Minibinder variants against the single-stranded DNA-binding protein of Acetobacter

Target sequence: MMSGSVNRVILIGNLGADPVLATRDDIDMRTASFPLATSESWSDSGSGRRKQKREWHQVVCLDARVVRVVEHGCRKGAQVMIEGRLRTREWTDEQGVRAKRTEIVIDGPGCDLRVLEPARGGRPTRDRRRRRTPYADQ

Starting binder sequence: QEDPEALFYELQILLDNNIRDKKLQKIIKKHGGEFEKLLKDPEFRKVMSEKNPKFMKVYERYEKKKAAQ

The two are predicted to dock like this:
Amino acid sequence: MMSGSVNRVILIGNLGADPVLATRDDIDMRTASFPLATSESWSDSGSGRRKQKREWHQVVCLDARVVRVVEHGCRKGAQVMIEGRLRTREWTDEQGVRAKRTEIVIDGPGCDLRVLEPARGGRPTRDRRRRRTPYADQ
Amino acid sequence: QEDPEALFYELQILLDNNIRDKKLQKIIKKHGGEFEKLLKDPEFRKVMSEKNPKFMKVYERYEKKKAAQ
């Protein structure tokens, strides 16, 4: 390994909710966060029926270019490919007991997000005020 | 159909955008960061509805879908 370890996650899945956009106290950084579903299917060997299992992942985009891609190109249901890293958040209660939550962060070099399919039924972000004439409809 | 697990994660994300609020930090610490316990605390919900109005809308949908399951 070049750095002594590898921390990399590659997923293709669908957004489970519209992205939540936030501005950090630093005025130069915006984040975009969303749940991402991945699923797999198989045939049950005993019954022959199709089975499906869904896994949920919490994705946090910190890279400014990626945040703009998410803001303008992603809605609930959109399919994306992400390349990110695992990051574990911790809390400690008053008794010293720890709770943990693992996120996938997209925060810099080696990370990316691509929209593979936009959400169905979504509205175009804008009609660019192209006026169709009655005689020139294509 | 809305998946209650997706709504649960959306609620967590909405909380994360307010995590630095000192009043919220005290309530979160009271419950050890366990999000389901936090959601049951009326004080937490009141503070979140004031800090992030979208939170209550998502919470209502979450509770409806969870009760139907």

All structures and binding effects described here were computed, and none was measured.

1. I13H, in helix 1 of the binder, scored below the starting sequence. I13 had rested against target V20, S33, F34 and Q58, whereas the histidine mutant could not be placed on the target with confidence. A polar ring was probably a poor substitute for a branched hydrocarbon on this partly hydrophobic patch. The starting design remained the parent sequence, the best so far and the basis for the next mutant.

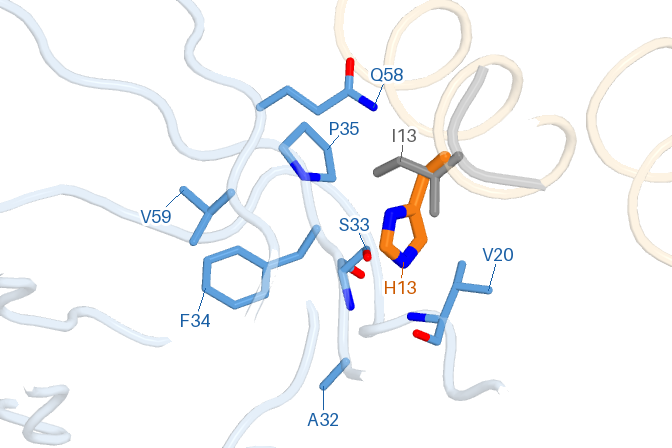
I13H laid onto the parent pose near target V20, S33, F34 and Q58, with the old side chain in gray, the new one in orange and target residues in blue. These views use one predicted model apiece and draw its polar contacts as dashes; the text goes by what most predictions agree on, which may be fewer bonds.

2. L14Y, at the next position in helix 1, was predicted to boost binding. Leucine and tyrosine both lay against target V20, so the gain came without a new partner. The broader aromatic ring may have covered the valine more fully, although the contacts alone did not show this. Y14 became part of the parent sequence.

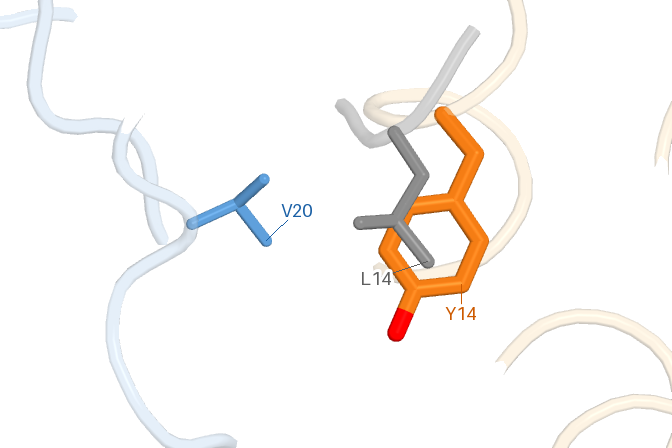
L14Y beside target V20.

3. D3F, in the binder's N-terminal loop, was computed to be strongly unfavorable. The aspartate had formed a salt bridge with target R54 and touched target W56; with phenylalanine, no reliable binding arrangement emerged. An aromatic ring can pair with tryptophan but cannot balance the charge of arginine, and losing that charge pair was a likely cause. D3 was retained.

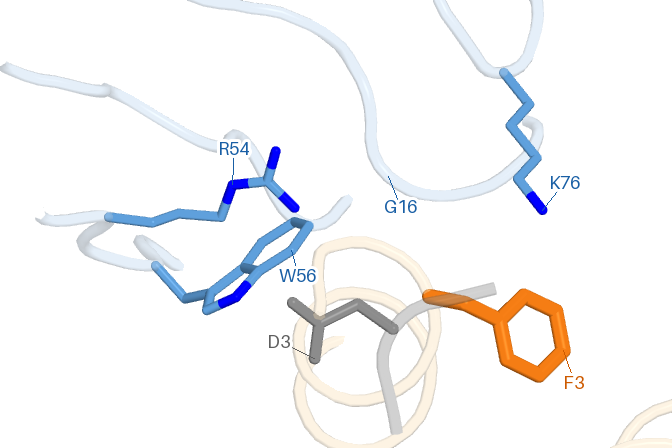
D3F overlaid on the parent pose, with target G16, R54, W56 and K76.

4. L15A+R20K, changing helix 1 and the loop after it, scored above the parent sequence. L15 had only grazed target R101, and A15 made no persistent contact. K20 did what R20 had done, lying against target D25 and D26 and hydrogen bonding to D25 through its backbone. Elsewhere, binder Q12 gained a hydrogen bond to target Q58. The benefit could not be assigned to either mutation alone, and both were carried forward.

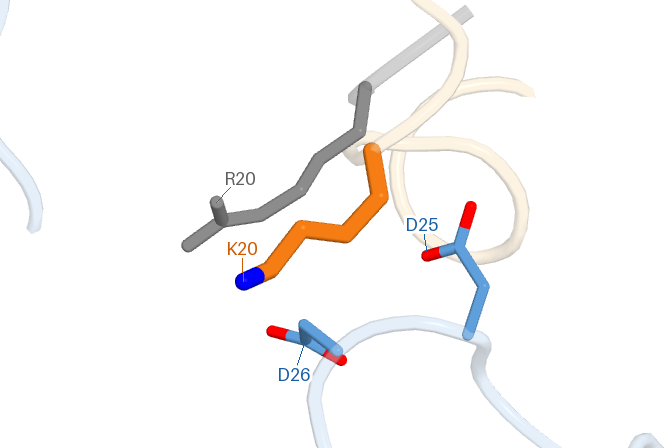
R20K next to target D25 and D26.

5. Q12T, in helix 1, was predicted to diminish binding sharply. Glutamine had hydrogen bonded to target Q58 and R101 while also leaning on R101, and the mutant had no dependable docked position. Threonine is polar too, but was probably too short to reach those partners, and its β-branched side chain is less suited to a helix. The parent sequence kept Q12.

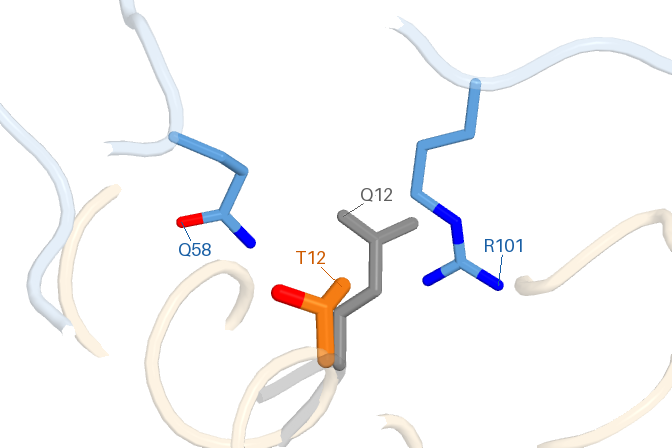
Q12T placed on the parent pose, with target Q58 and R101.

6. E5F, early in helix 1, scored far below the parent sequence and was dropped. E5 had both lain against target W56 and hydrogen bonded to it, while the mutant's placement was uncertain. A phenylalanine side chain cannot make that bond, and it also removes a negative charge near target R54. Either loss may have outweighed any aromatic contact with the tryptophan.

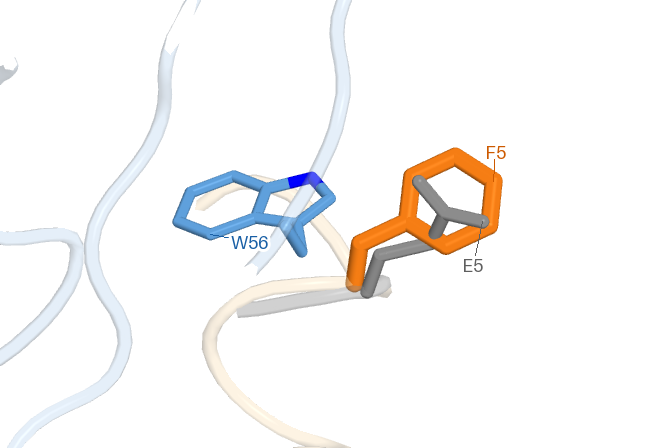
E5F superimposed on the parent pose beside target W56.

7. K20P, in the loop after helix 1, was computed to be unfavorable. Proline kept neither the backbone hydrogen bond to target D25 nor the contacts with D25 and D26. Binder N17 and I19 also lost their backbone bonds to target D25, and N17 came away from target R24. Proline lacks an amide hydrogen and restricts the backbone, which plausibly disturbed this whole stretch. K20 stayed.

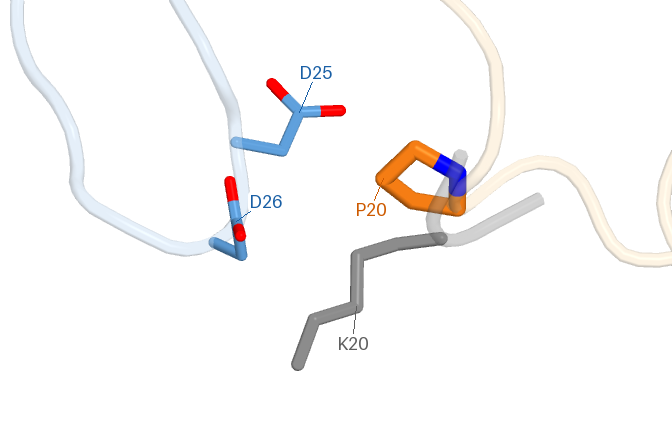
K20P with target D25 and D26.

8. Q12W, in helix 1, was predicted to diminish binding greatly. Where glutamine had hydrogen bonded to target Q58 and R101, tryptophan gave no trustworthy model of the complex. Since both a smaller and a much larger residue had fared badly here, the position appeared to need the slim shape and polar tip of glutamine. The mutation was discarded.

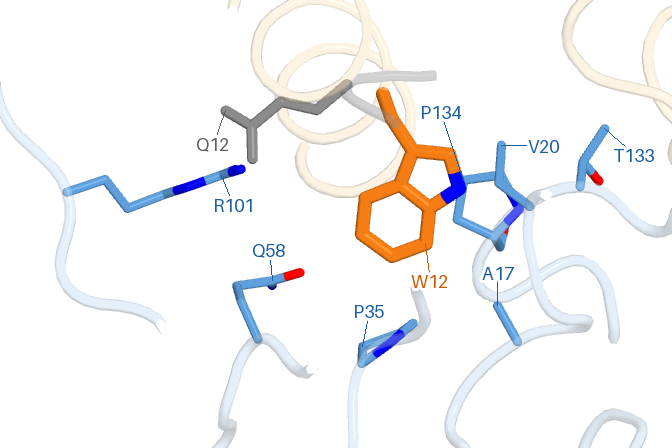
Q12W among target residues including V20, P35, Q58 and R101.

9. L38M, in helix 3, scored above the parent sequence and was adopted. Neither leucine nor methionine made lasting contact with the target, and the one new contact was between binder K29, in helix 2, and target V97. A small adjustment in how the binder's helices sat together was possible, but no direct contact at position 38 explained the result.

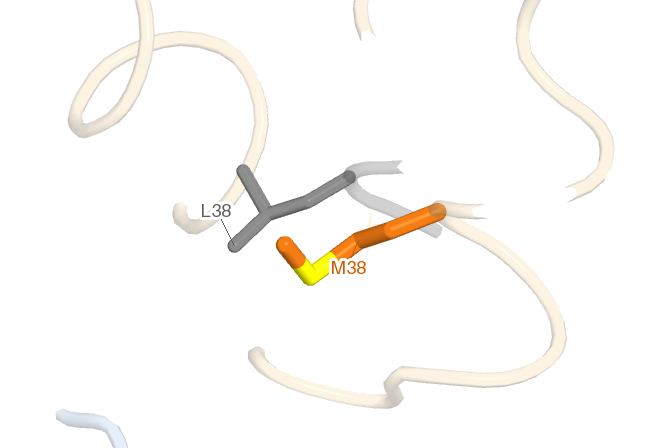
L38M, with no target residue near enough to be drawn.

10. Y9M, in helix 1, was computed to be favorable. Tyrosine had touched target P35, W56 and Q58, with a backbone hydrogen bond to Q58. Methionine gave up that bond but kept all three neighbors and added target H57. Target Q58 also exchanged its hydrogen bond with binder Q12 for one with binder D16. The flexible, unbranched chain may have followed this surface better than a rigid ring. M9 entered the parent sequence.

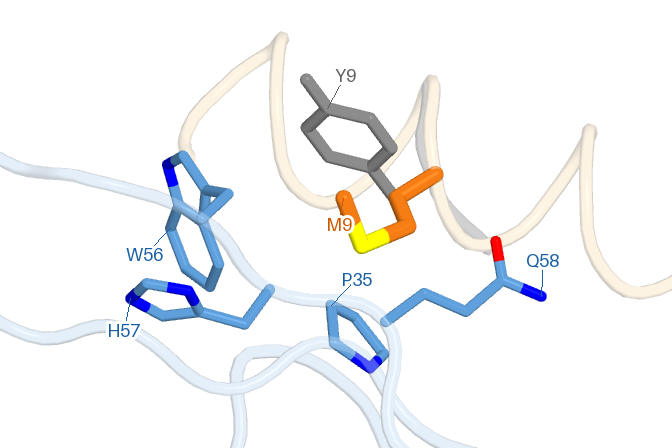
Y9M against target P35, W56, H57 and Q58.

11. D21P, in the loop after helix 1, scored far below the parent sequence. The aspartate had only brushed target D25, yet the mutant could not be docked with any certainty. So slight a contact did not account for the drop. More likely, proline distorted the backbone beside binder I19 and K20, which both bonded to target D25. D21 was kept.

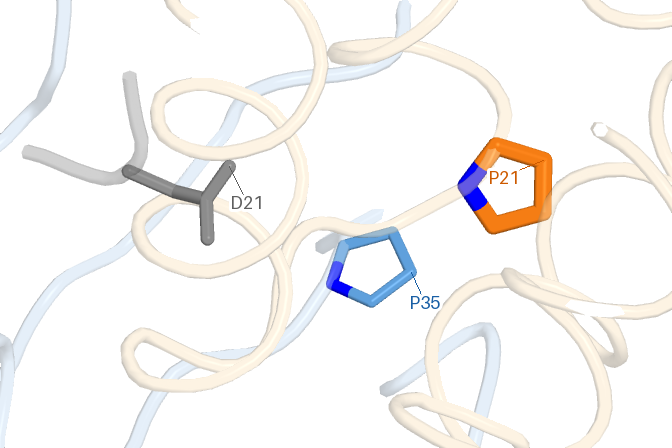
D21P laid onto the parent pose, with target P35.

12. Q12T+D16A, two mutations a turn apart in helix 1, was computed to be highly unfavorable. Q12 had rested on target R101. D16 had formed a salt bridge with that arginine, hydrogen bonded to target Q58 and touched target W91, though it sat near the like charge of target E103. No convincing complex was obtained, and the pair was rejected. Q12T had already been very damaging alone in an earlier parent sequence, so the cost of D16A remained unknown.

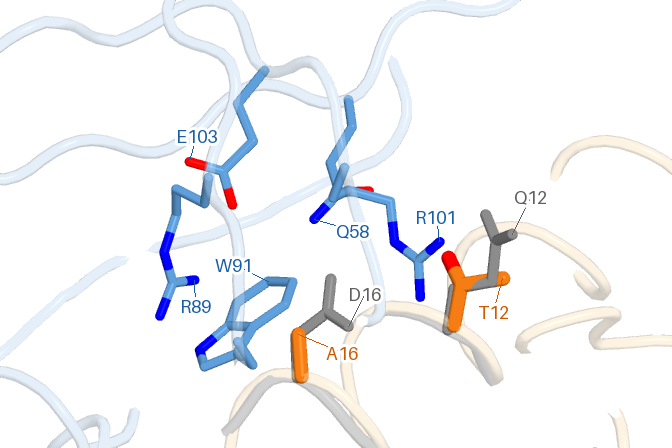
Q12T+D16A overlaid on the parent pose, with target Q58, R89, W91, R101 and E103.

13. Y14I+K20R, in helix 1 and the following loop, scored about level with the parent sequence. Isoleucine only skimmed target V20, where tyrosine had made fuller contact, and arginine reproduced lysine's backbone bond to target D25 and its contacts with D25 and D26. Both positions seemed to allow some variation, although opposing effects could have cancelled. Neither mutation was taken up.

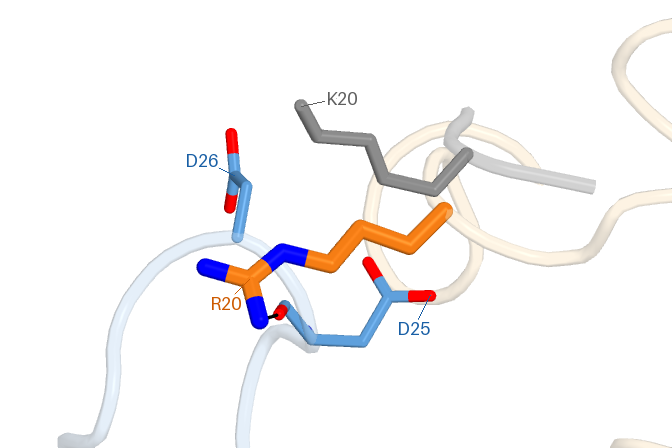
K20R alongside target D25 and D26.

14. I13F, in helix 1, was predicted to diminish binding severely. Phenylalanine still met target V20, S33 and F34, but left Q58 and reached A17 and P35 as the binder shifted. Binder E5 and E10 gained salt bridges to target R54 and K76, respectively, and binder D16 settled against target R101. Meanwhile, binder D3 and E5 lost their packing against target W56, and binder A6 left target G16. The larger ring apparently forced a poorer fit that the new charge pairs could not offset. I13 remained.

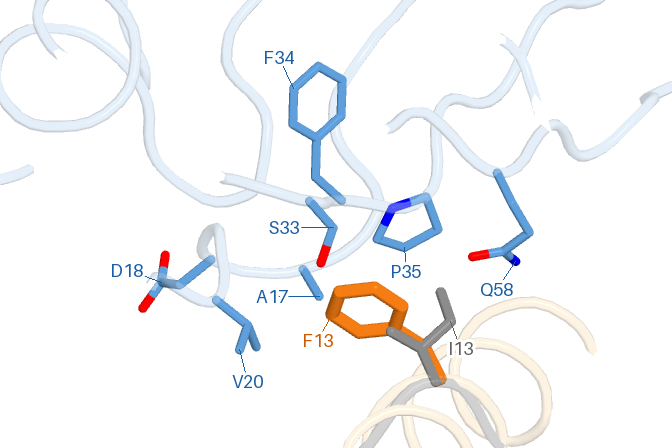
I13F with the earlier binder laid onto the new pose, near target A17, V20, S33, F34, P35 and Q58.

15. M9V, in helix 1, scored below the parent sequence. Valine held on to target P35 and Q58 but no longer reached W56 or H57, while binder D16 gained packing against target R101. The short, branched side chain was probably unable to span the surface that methionine covered. M9 was retained.

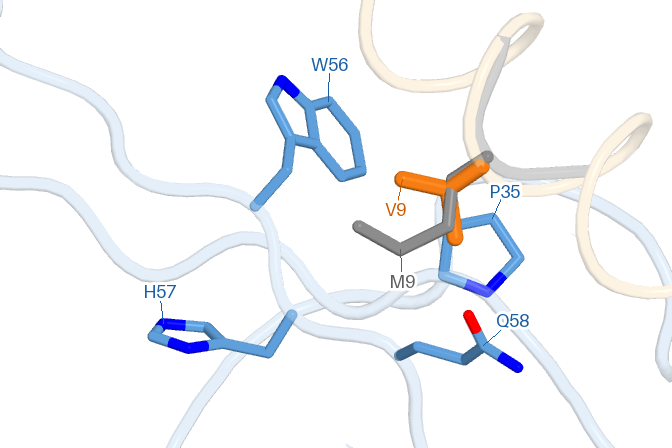
M9V facing target P35, W56, H57 and Q58.

16. I19P+K20H, in the loop after helix 1, was computed to be very unfavorable and was not kept. Both original residues had made backbone hydrogen bonds to target D25 and touched D26, and I19 had also rested on target W91. The mutant had no well-defined position on the target. Backbone disruption would fit the other proline results in this loop, but histidine's share could not be separated out.

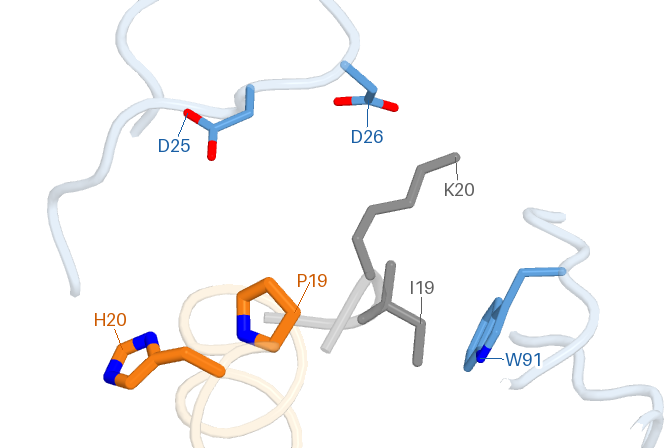
I19P+K20H near target D25, D26 and W91.

17. M9F, in helix 1, was predicted to diminish binding. Like the original tyrosine, phenylalanine contacted target P35, W56 and Q58 but missed H57, and the hydrogen bond with target Q58 moved from binder D16 back to Q12. Of the four residues modelled here, only methionine reached H57, suggesting that length with flexibility mattered more than bulk. The parent sequence was unchanged.

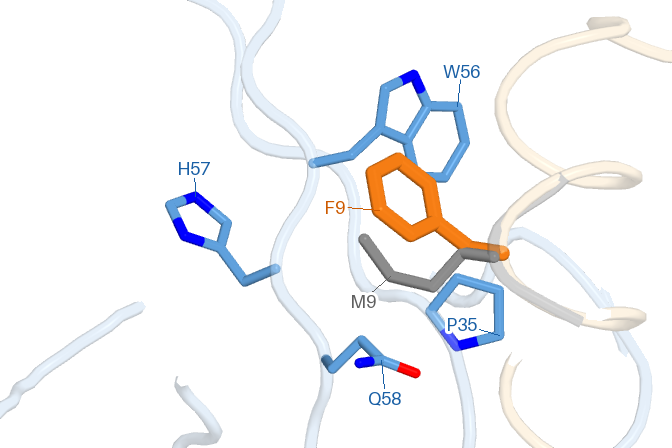
M9F beside target P35, W56, H57 and Q58.

The best design overall was mutant 10, which carried Y9M+L14Y+L15A+R20K+L38M. It scored far above the starting sequence, and its interface was predicted with confidence.

Final binder sequence: QEDPEALFMELQIYADNNIKDKKLQKIIKKHGGEFEKMLKDPEFRKVMSEKNPKFMKVYERYEKKKAAQ

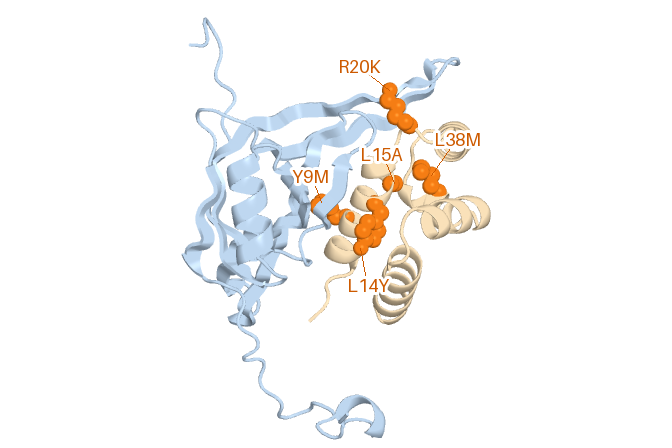
The whole final complex, with the target in pale blue, the binder in pale orange and the side chains that differ from the start as orange spheres.

The predictions favored a binder that laid helix 1 across the target's strands, held at each end by a loop. At the center, they preferred compact, aliphatic isoleucine at position 13 against target V20, S33, F34 and Q58, and flexible methionine at position 9 across target P35, W56, H57 and Q58. Tyrosine outscored leucine at position 14, over target V20, though isoleucine was tolerated alongside K20R.

Around that center, the favored side chains were polar or acidic: glutamine at binder position 12 beside target R101, aspartate at 3 paired with target R54, and glutamate at 5 against target W56. Binder D16 and E2 formed salt bridges with target R101 and K76, respectively, but neither was tested alone. Binder N17, I19 and K20 held target D25 through backbone hydrogen bonds, with either lysine or arginine serving at 20. Methionine was also preferred at 38, away from the interface, for no clear reason.

The changes to avoid, according to the predictions, were proline in the loop spanning binder positions 19 to 21, histidine or phenylalanine at 13, threonine or tryptophan at 12, valine or an aromatic ring at 9, and phenylalanine in place of the acidic residues at 3 and 5.